# Redesigning a minibinder against glycogen synthase kinase-3 beta

Our target was glycogen synthase kinase-3 beta from Protostomia.

Target sequence: MSLKDANKVVTVSAYLGQGDKSKEISYTDTKVIGNGSFGVVYQARLCDTDEVVAVKKVLQDRRFKNRELQIMRQLDHPNIVQLKYFFHFVGERKDDVYLNLVLEFVPETVYRVARRYSRQKETIPILFVKLYMYQLLRSLAYIHHKGICHRDIKPQNLLLNPATGVLKLCDFGRSVVYLFHSLIE

Starting binder: SERFISKLPIDGDSYFMLIVYIDETKDGTTEITAEFEMSKKGNPERFLFTLDKKGDLHVRELS

Folding the sequences together gives this model.
């Protein structure tokens, strides 16, 4: 892969995260920012708005609907990473279809912030812990009301904007839906 | 009630431990409680966070 590939403009027909509408989107300045068993996460820039986004690319199992996609389309909360668009792309093997989630970009994580403090032999000040906990618990209340269990709460999945202090829950790849009204606990 | 636990080491002796409880009251409202522990070199600090039904956060340090 050459540096020219990173500068290329990618143009696709994508669905809005919410609703049934589609539109043509273009993005550029693509670079890998994460890898896992799920697939790959890229950082990119939308050409029309100049907005930085994350593109999570996962192999789509043709036998099943993607649960992460189905869950994220229901979510609209200030402390949950926004699904802006999604689209499918046929890979080099013609049987391989990749789901691409175009997500709001958030530059940091609680994990990275905690490690930075730890390397300086410090802990996160309690004021920031209170701020982050408030936001996390509000996001959990919201998804619980919708019958969704995240199942992977960890510092790596708590995204942070250090300039604003805003925390956003991400990565619904392990999440499940349940019928809460049927359970008395 | 529902609960889930997250315990992840950060580095060396440092870790976070979070236990979240989600409870519905008889009037159908939700209360979320979290026990949070942060330990550095064996010196844990523990807190109880409660998000009440009004959406207000309450914090109490545990001994």
């Amino acid at each position: 892969m050459s540096l020219k590939d990173a500068n290329k403009v990618v143009t696709v027909s994508a669905y809005l995260g919410q609703g049934d509408k589609s539109k043509e989107i273009s993005y550029t300045d693509t670079k890998v920012i994460g890898n896992g068993s799920f697939g790959v996460v890229y950082q990119a820039r939308l050409c029309d708005t100049d907005e930085v986004v994350a593109v999570k690319k996962v192999l789509q199992d043709r036998r099943f609907k993607n649960r992460e996609l189905q869950i994220m389309r229901q979510l609209d909360h200030p402390n949950i990473v926004q699904l802006k668009y999604f689209f499918h792309f046929v890979g080099e093997r013609k049987d391989d279809v990749y789901l691409n989630l175009v997500l709001e970009f958030v530059p940091e994580t609680v994990y990275r912030v905690a490690r930075r403090y730890s390397r300086q032999k410090e802990t996160i000040p309690i004021l920031f812990v209170k701020l982050y906990m408030y936001q996390l618990l509000r996001s959990l209340a919201y998804i619980h009301h919708k019958g969704i269990c995240h199942r992977d709460i960890k510092p790596q999945n708590l995204l942070l904007n250090p300039a604003t202090g805003v925390l956003k829950l991400c990565d619904f790849g392990r999440s499940v839906v349940y019928l809460f009204h049927s359970l008395i606990e | 009630s529902e609960r889930f636990i997250s315990k992840l080491p950060i580095d060396g002796d440092s870790y976070f431990m979070l236990i979240v409880y989600i409870d519905e009251t008889k009037d159908g409202t939700t209360e979320i409680t979290a026990e949070f522990e942060m330990s550095k070199k064996g010196n844990p600090e523990r807190f109880l966070f409660t998000l009440d039904k009004k959406g207000d956060l309450h914090v109490r340090e545990l001994s």

Every structure and binding outcome here was predicted by computation, and none was measured.

## 1. p.Phe36Glu/p.Leu57Gln/p.Val59Thr

We began with three hydrophobic binder residues. Phe36, in strand 3, lay against target Val129 and Met133, while Leu57 and Val59, in strand 5, met target Tyr134 and Lys130, respectively. Following these substitutions, the predicted complex was far less stable than the starting one. The candidate could not be placed reliably on the target. Polar groups probably suited this greasy surface poorly, though we could not single one out.

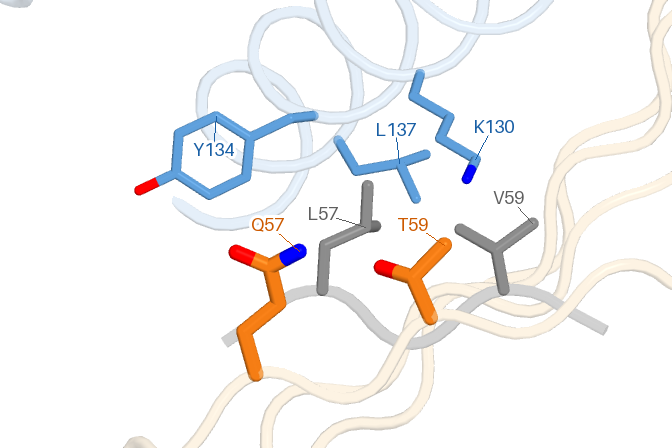
Substitutions p.Leu57Gln/p.Val59Thr, laid onto the earlier design's pose near target Lys130, Tyr134 and Leu137, with old side chains gray, new ones orange and target residues blue. These views use one predicted model apiece and draw its polar contacts as dashes; the text follows the consensus of the predictions, so the two can differ.

## 2. p.Phe4Tyr/p.Ala34Gly

Binder Phe4, in strand 1, rested on target Leu140 and Ile153, and Ala34, in strand 3, on target Leu137. This variant was expected to bind far more weakly than the current lead, still the starting design.

Tyr4 left Leu140 and hydrogen-bonded to the backbone of target His150, while Gly34 only grazed the target. Glycine may have loosened the strand, or tyrosine may have disturbed the packing.

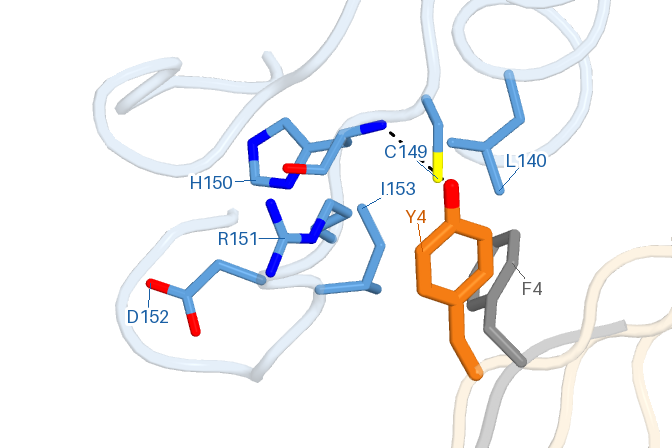
Substitution p.Phe4Tyr beside target Leu140, Cys149, His150, Arg151 and Ile153.

## 3. p.Leu8Glu

Binder Leu8, in strand 1, touched target Pro155. Versus the current lead, p.Leu8Glu was predicted to bind better, and it became our new lead.

Glutamate kept the proline contact and added target Lys154. A negative charge near that lysine plausibly helped, although no salt bridge appeared.

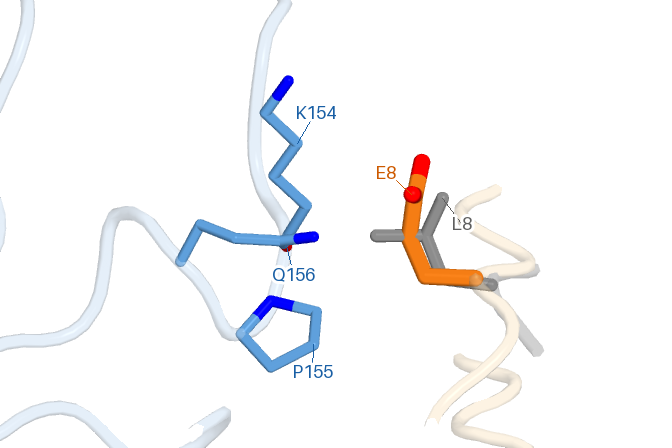
Substitution p.Leu8Glu with target Lys154, Pro155 and Gln156.

## 4. p.Pro9Leu

Next door, binder Pro9 merely brushed target Tyr111. The variant's computed affinity came out about even with that of the current lead, so proline stayed. Leucine made equally little contact, suggesting that this side chain contributed little.

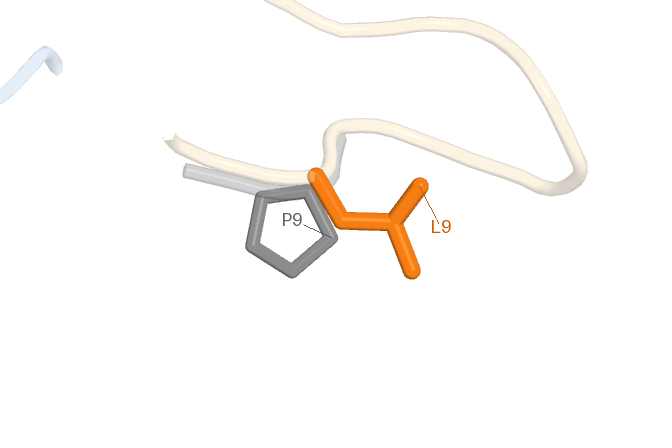
Substitution p.Pro9Leu, with no target residue close enough to be drawn.

## 5. p.Met38Gln

Binder Met38, in strand 3, leaned on Thr123 in a target loop. This substitution left predicted affinity essentially as it was, and we kept the current lead.

Glutamine retained Thr123, reached target Ile124 and hydrogen-bonded to its backbone. Perhaps that bond only repaid the cost of taking the amide out of water.

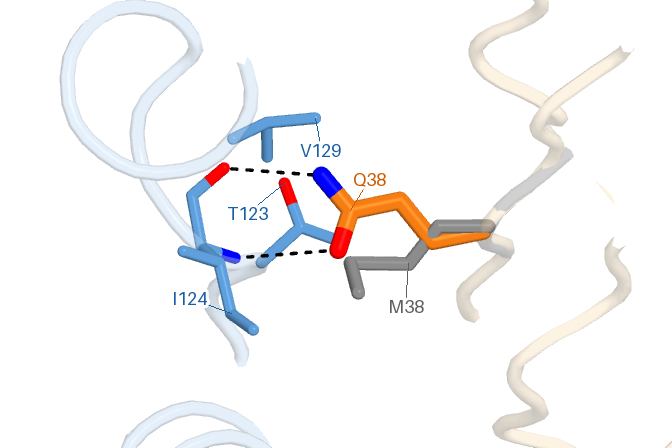
Substitution p.Met38Gln with target Thr123, Ile124 and Val129.

## 6. p.Met38Gln/p.Lys40Ile

Here the same glutamine came with a substitution farther along strand 3, where binder Lys40 lay across target Lys121, Glu122 and Thr123. With both in place, the modelled complex was about as stable as that of the current lead, which stood.

Gln38 repeated its backbone bond, and Ile40 contacted target Ser118, Lys121 and Thr123. Apparently, position 40 did not need a positive charge.

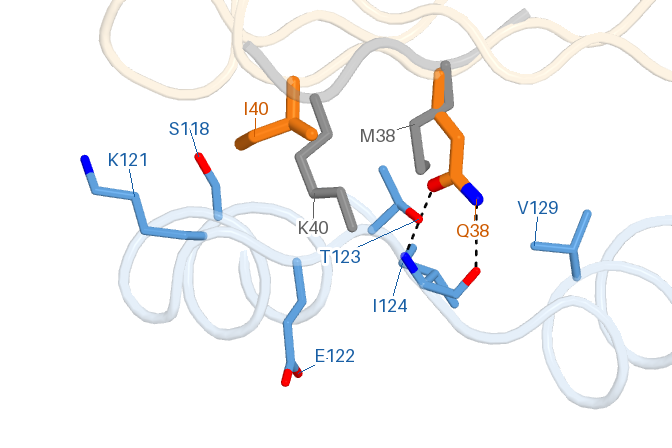
Substitutions p.Met38Gln/p.Lys40Ile with target Ser118, Lys121, Glu122, Thr123 and Ile124.

## 7. p.Ser14Asp/p.Met38Gln/p.Lys40Ile

That pair was now joined by a substitution in strand 2, where binder Ser14 had hydrogen-bonded to target Ser118 in the starting design. The variant was expected to bind more strongly than the current lead, and all three substitutions were carried forward.

Asp14 formed a salt bridge with target Lys121, while Gln38 and Ile40 behaved as before. Since the pair alone had been neutral, aspartate made the difference here, probably through that charge pairing. Whether it needed its two companions went untested.

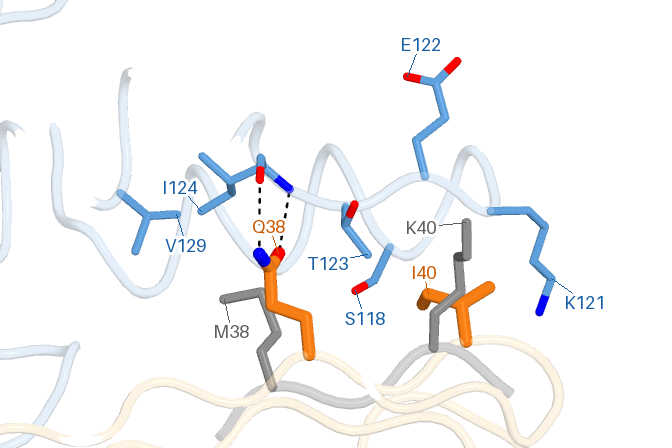
Substitutions p.Met38Gln/p.Lys40Ile in this candidate, with target Ser118, Lys121, Thr123 and Ile124.

## 8. p.Phe4Glu/p.Leu18Met

By now, binder Phe4 sat against target Cys149 and Arg151. Leu18, in strand 2, touched target Met133, Leu136, Lys154 and Pro155. Versus the current lead, this candidate was predicted to bind worse, and we set it aside.

Glu4 found no lasting partner, despite the nearby arginine, and Met18 shifted to target Ile153 and Leu158. The salt bridge from binder Asp14 also vanished. Losing the aromatic ring may have hurt, but the methionine could have contributed too.

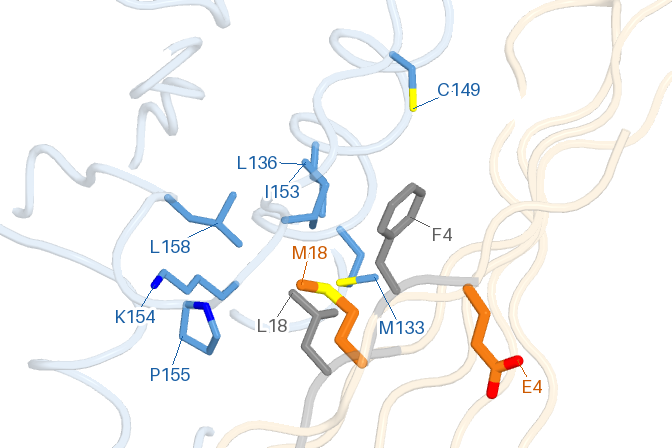
Substitutions p.Phe4Glu/p.Leu18Met with target Met133, Leu136, Cys149, Ile153 and Leu158.

## 9. p.Gln38Ile

We returned to binder Gln38, which contacted target Thr123 and Ile124 and bonded to the latter's backbone. The isoleucine variant's computed affinity came out far behind that of the current lead, so glutamine remained.

Ile38 had no consistent hold on the target, and the Asp14 salt bridge disappeared. Methionine had matched glutamine earlier without that hydrogen bond, so the likelier problem was shape: a shorter, beta-branched side chain could not reach the loop.

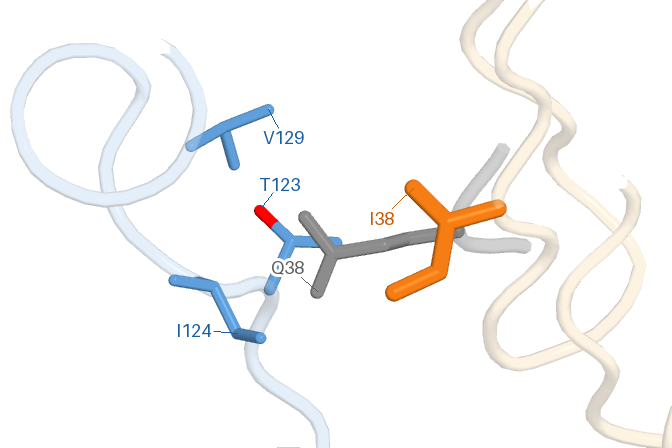
Substitution p.Gln38Ile with target Thr123, Ile124 and Val129.

## 10. p.Glu24Leu/p.Leu57Glu

Binder Glu24, in strand 2, had no persistent target contact in the current lead, while Leu57 lay against target Lys130 and Tyr134. These substitutions sharply weakened predicted affinity, and neither was kept.

Yet Leu24 reached target Tyr178, and Glu57 formed a salt bridge with target Arg138, keeping Tyr134 but losing Lys130. Those gains did not explain the result. As in candidate 1, a polar residue at 57 may have been costly, though it was never tested alone.

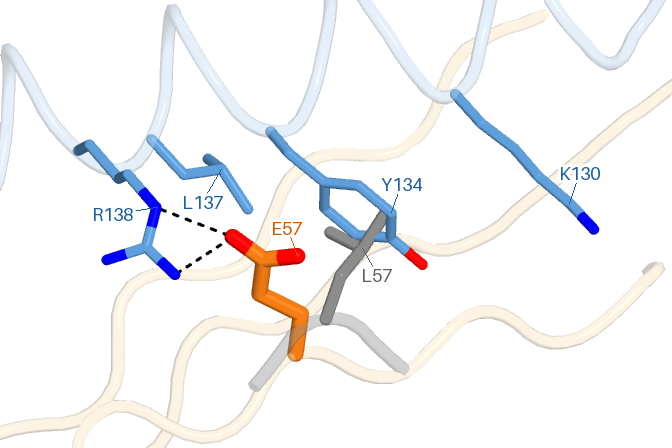
Substitution p.Leu57Glu with target Lys130, Tyr134, Leu137 and Arg138.

## 11. p.Val20Ile/p.Thr33Val/p.Phe47Tyr

This candidate altered strands 2, 3 and 4. Binder Val20 met target Leu140 and Ile153, Thr33 skimmed target Leu137, and Phe47 rested on target Ile126. Following the substitutions, the modelled complex was less stable, and the current lead stayed.

Ile20 kept only Leu140, Val33 made no regular contact, and Tyr47 retained Ile126. The Asp14 salt bridge was again absent. Extra bulk at 20 might have shifted the sheet, but we could not separate the three effects.

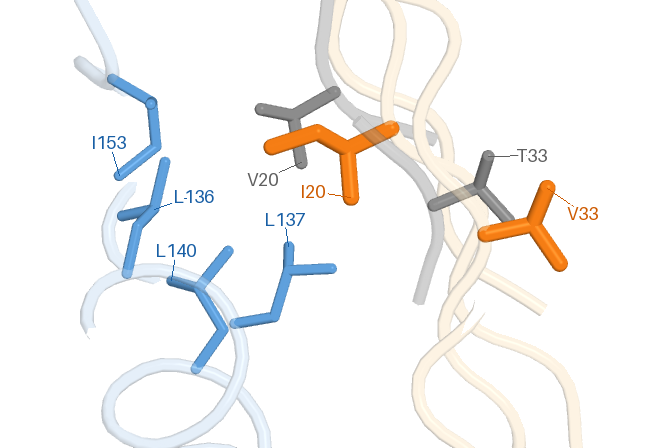
Substitutions p.Val20Ile/p.Thr33Val with target Leu136, Leu137, Leu140 and Ile153.

## 12. p.Phe16Tyr/p.Ile40Leu

Binder Phe16, in strand 2, nestled against target Tyr111, Ala114 and Pro155, and Ile40 against target Ser118, Lys121 and Thr123. The variant was expected to bind far more weakly than the current lead, and we dropped it.

Tyr16 preserved its neighbors and added a hydrogen bond to the Tyr111 backbone. Leu40 traded Ser118 for target Glu122, and binder Asp14 and Glu45 lost their bonds to the target loop. Accommodating either side chain may have displaced the binder.

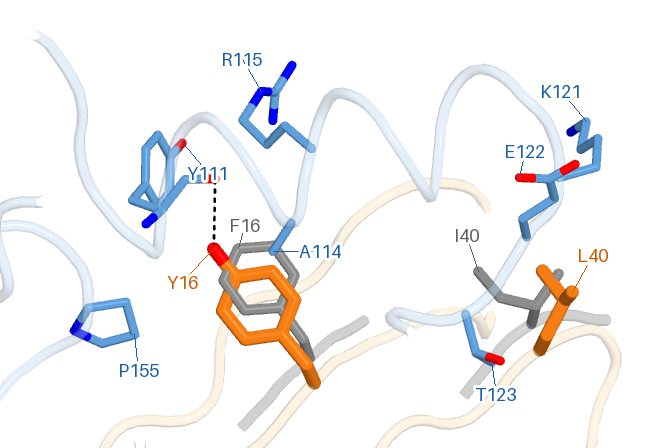
Substitutions p.Phe16Tyr/p.Ile40Leu with target Tyr111, Ala114, Lys121, Glu122, Thr123 and Pro155.

## 13. p.Leu18Phe/p.Gln38Phe/p.Glu45Gln

Binder Leu18 touched target Met133, Leu136, Lys154 and Pro155. Gln38 bonded to the backbone of target Ile124, and Glu45, in strand 4, to target Thr123. Versus the current lead, this combination was predicted to bind worse and was not adopted.

Gln45 preserved its bond. Phe18 exchanged Met133 and Leu136 for target Ile153, while Phe38 reached target Ala114 but gave up the backbone bond. One or both rings may have been too bulky.

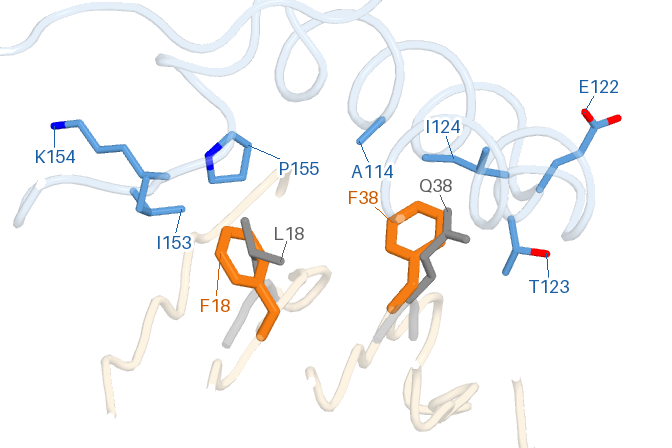
Substitutions p.Leu18Phe/p.Gln38Phe with target Ala114, Thr123, Ile124, Ile153, Lys154 and Pro155.

## 14. p.Ile10Leu/p.Ile32Val

Binder Ile10, in strand 1, touched target Ser118, and Ile32, in strand 3, covered target Leu137, Leu140 and Ala141. The variant's computed affinity came out ahead, and it replaced the current lead.

Leu10 spread across target Tyr111, Ala114, Arg115 and Ser118, and the backbone of binder Pro9 and Asp11 gained hydrogen bonds to target Tyr111 and Ser118, respectively. Val32 kept the same partners. A closer fit along that helix seemed a likely reason, though neither substitution was tried alone.

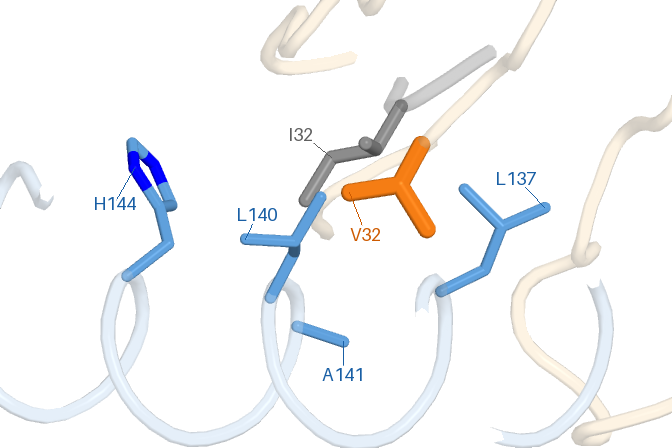
Substitution p.Ile32Val with target Leu137, Leu140, Ala141 and His144.

## 15. p.Phe47Tyr

This substitution from candidate 11 now appeared alone, at the binder ring that rested on target Ile126. It left predicted affinity about level with that of the current lead, and phenylalanine stayed.

Tyrosine maintained the contact, so the hydroxyl seemed tolerated. That pointed to the other substitutions in candidate 11, although the background had since changed.

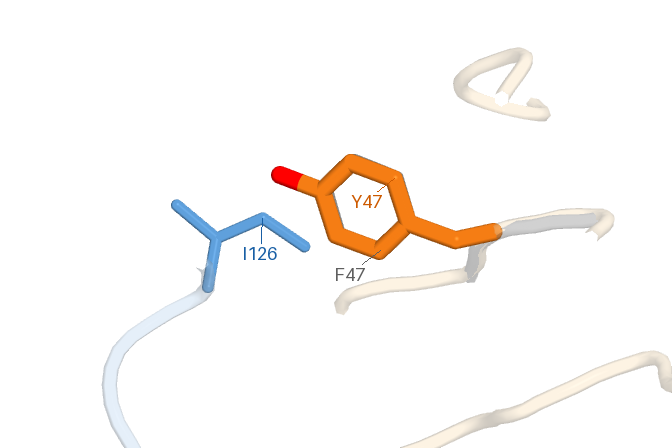
Substitution p.Phe47Tyr beside target Ile126.

## What this target wants from a binder

The best design was candidate 14, carrying p.Leu8Glu/p.Ile10Leu/p.Ser14Asp/p.Ile32Val/p.Met38Gln/p.Lys40Ile. It was predicted to bind far better than the start, with a confidently modelled interface.

Final binder: SERFISKEPLDGDDYFMLIVYIDETKDGTTEVTAEFEQSIKGNPERFLFTLDKKGDLHVRELS

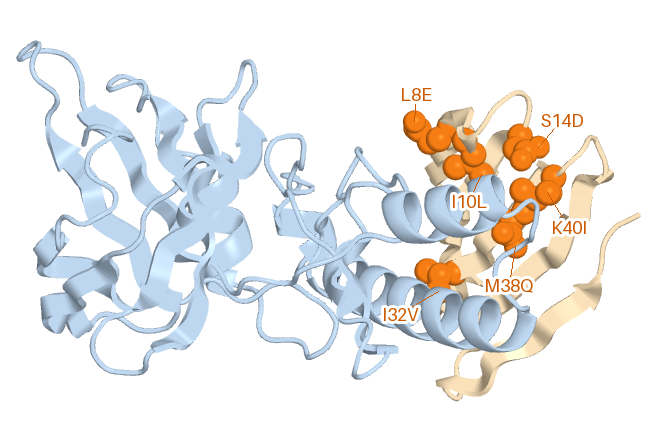
The whole final complex, with the target pale blue, the binder pale orange and the side chains that differ from the start as orange spheres.

The predictions favored a hydrophobic sheet laid across the target's helices. Binder Leu10 and Phe16 covered the area around target Ala114, and Val20 and Val32 met target Leu140. Binder Phe36, Phe49, Leu51, Leu57 and Val59 lined the target stretch from Val129 to Arg138, with phenylalanine or tyrosine at 47 beside target Ile126.

Along the target's loops, they favored binder Phe4 against target Cys149 and Arg151, Glu8 near target Pro155, and Asp14 paired with target Lys121. Position 38 suited a long, flexible side chain such as glutamine or methionine, while 40 accepted lysine or isoleucine.

Isoleucine at 38 was the clearest thing to avoid. With less certainty, because the substitutions came in groups, the predictions discouraged polar residues at 36, 57 and 59, glycine at 34, extra bulk at 16, 18 and 20, and replacing Phe4. A new hydrogen bond or salt bridge did not by itself guarantee better predicted binding.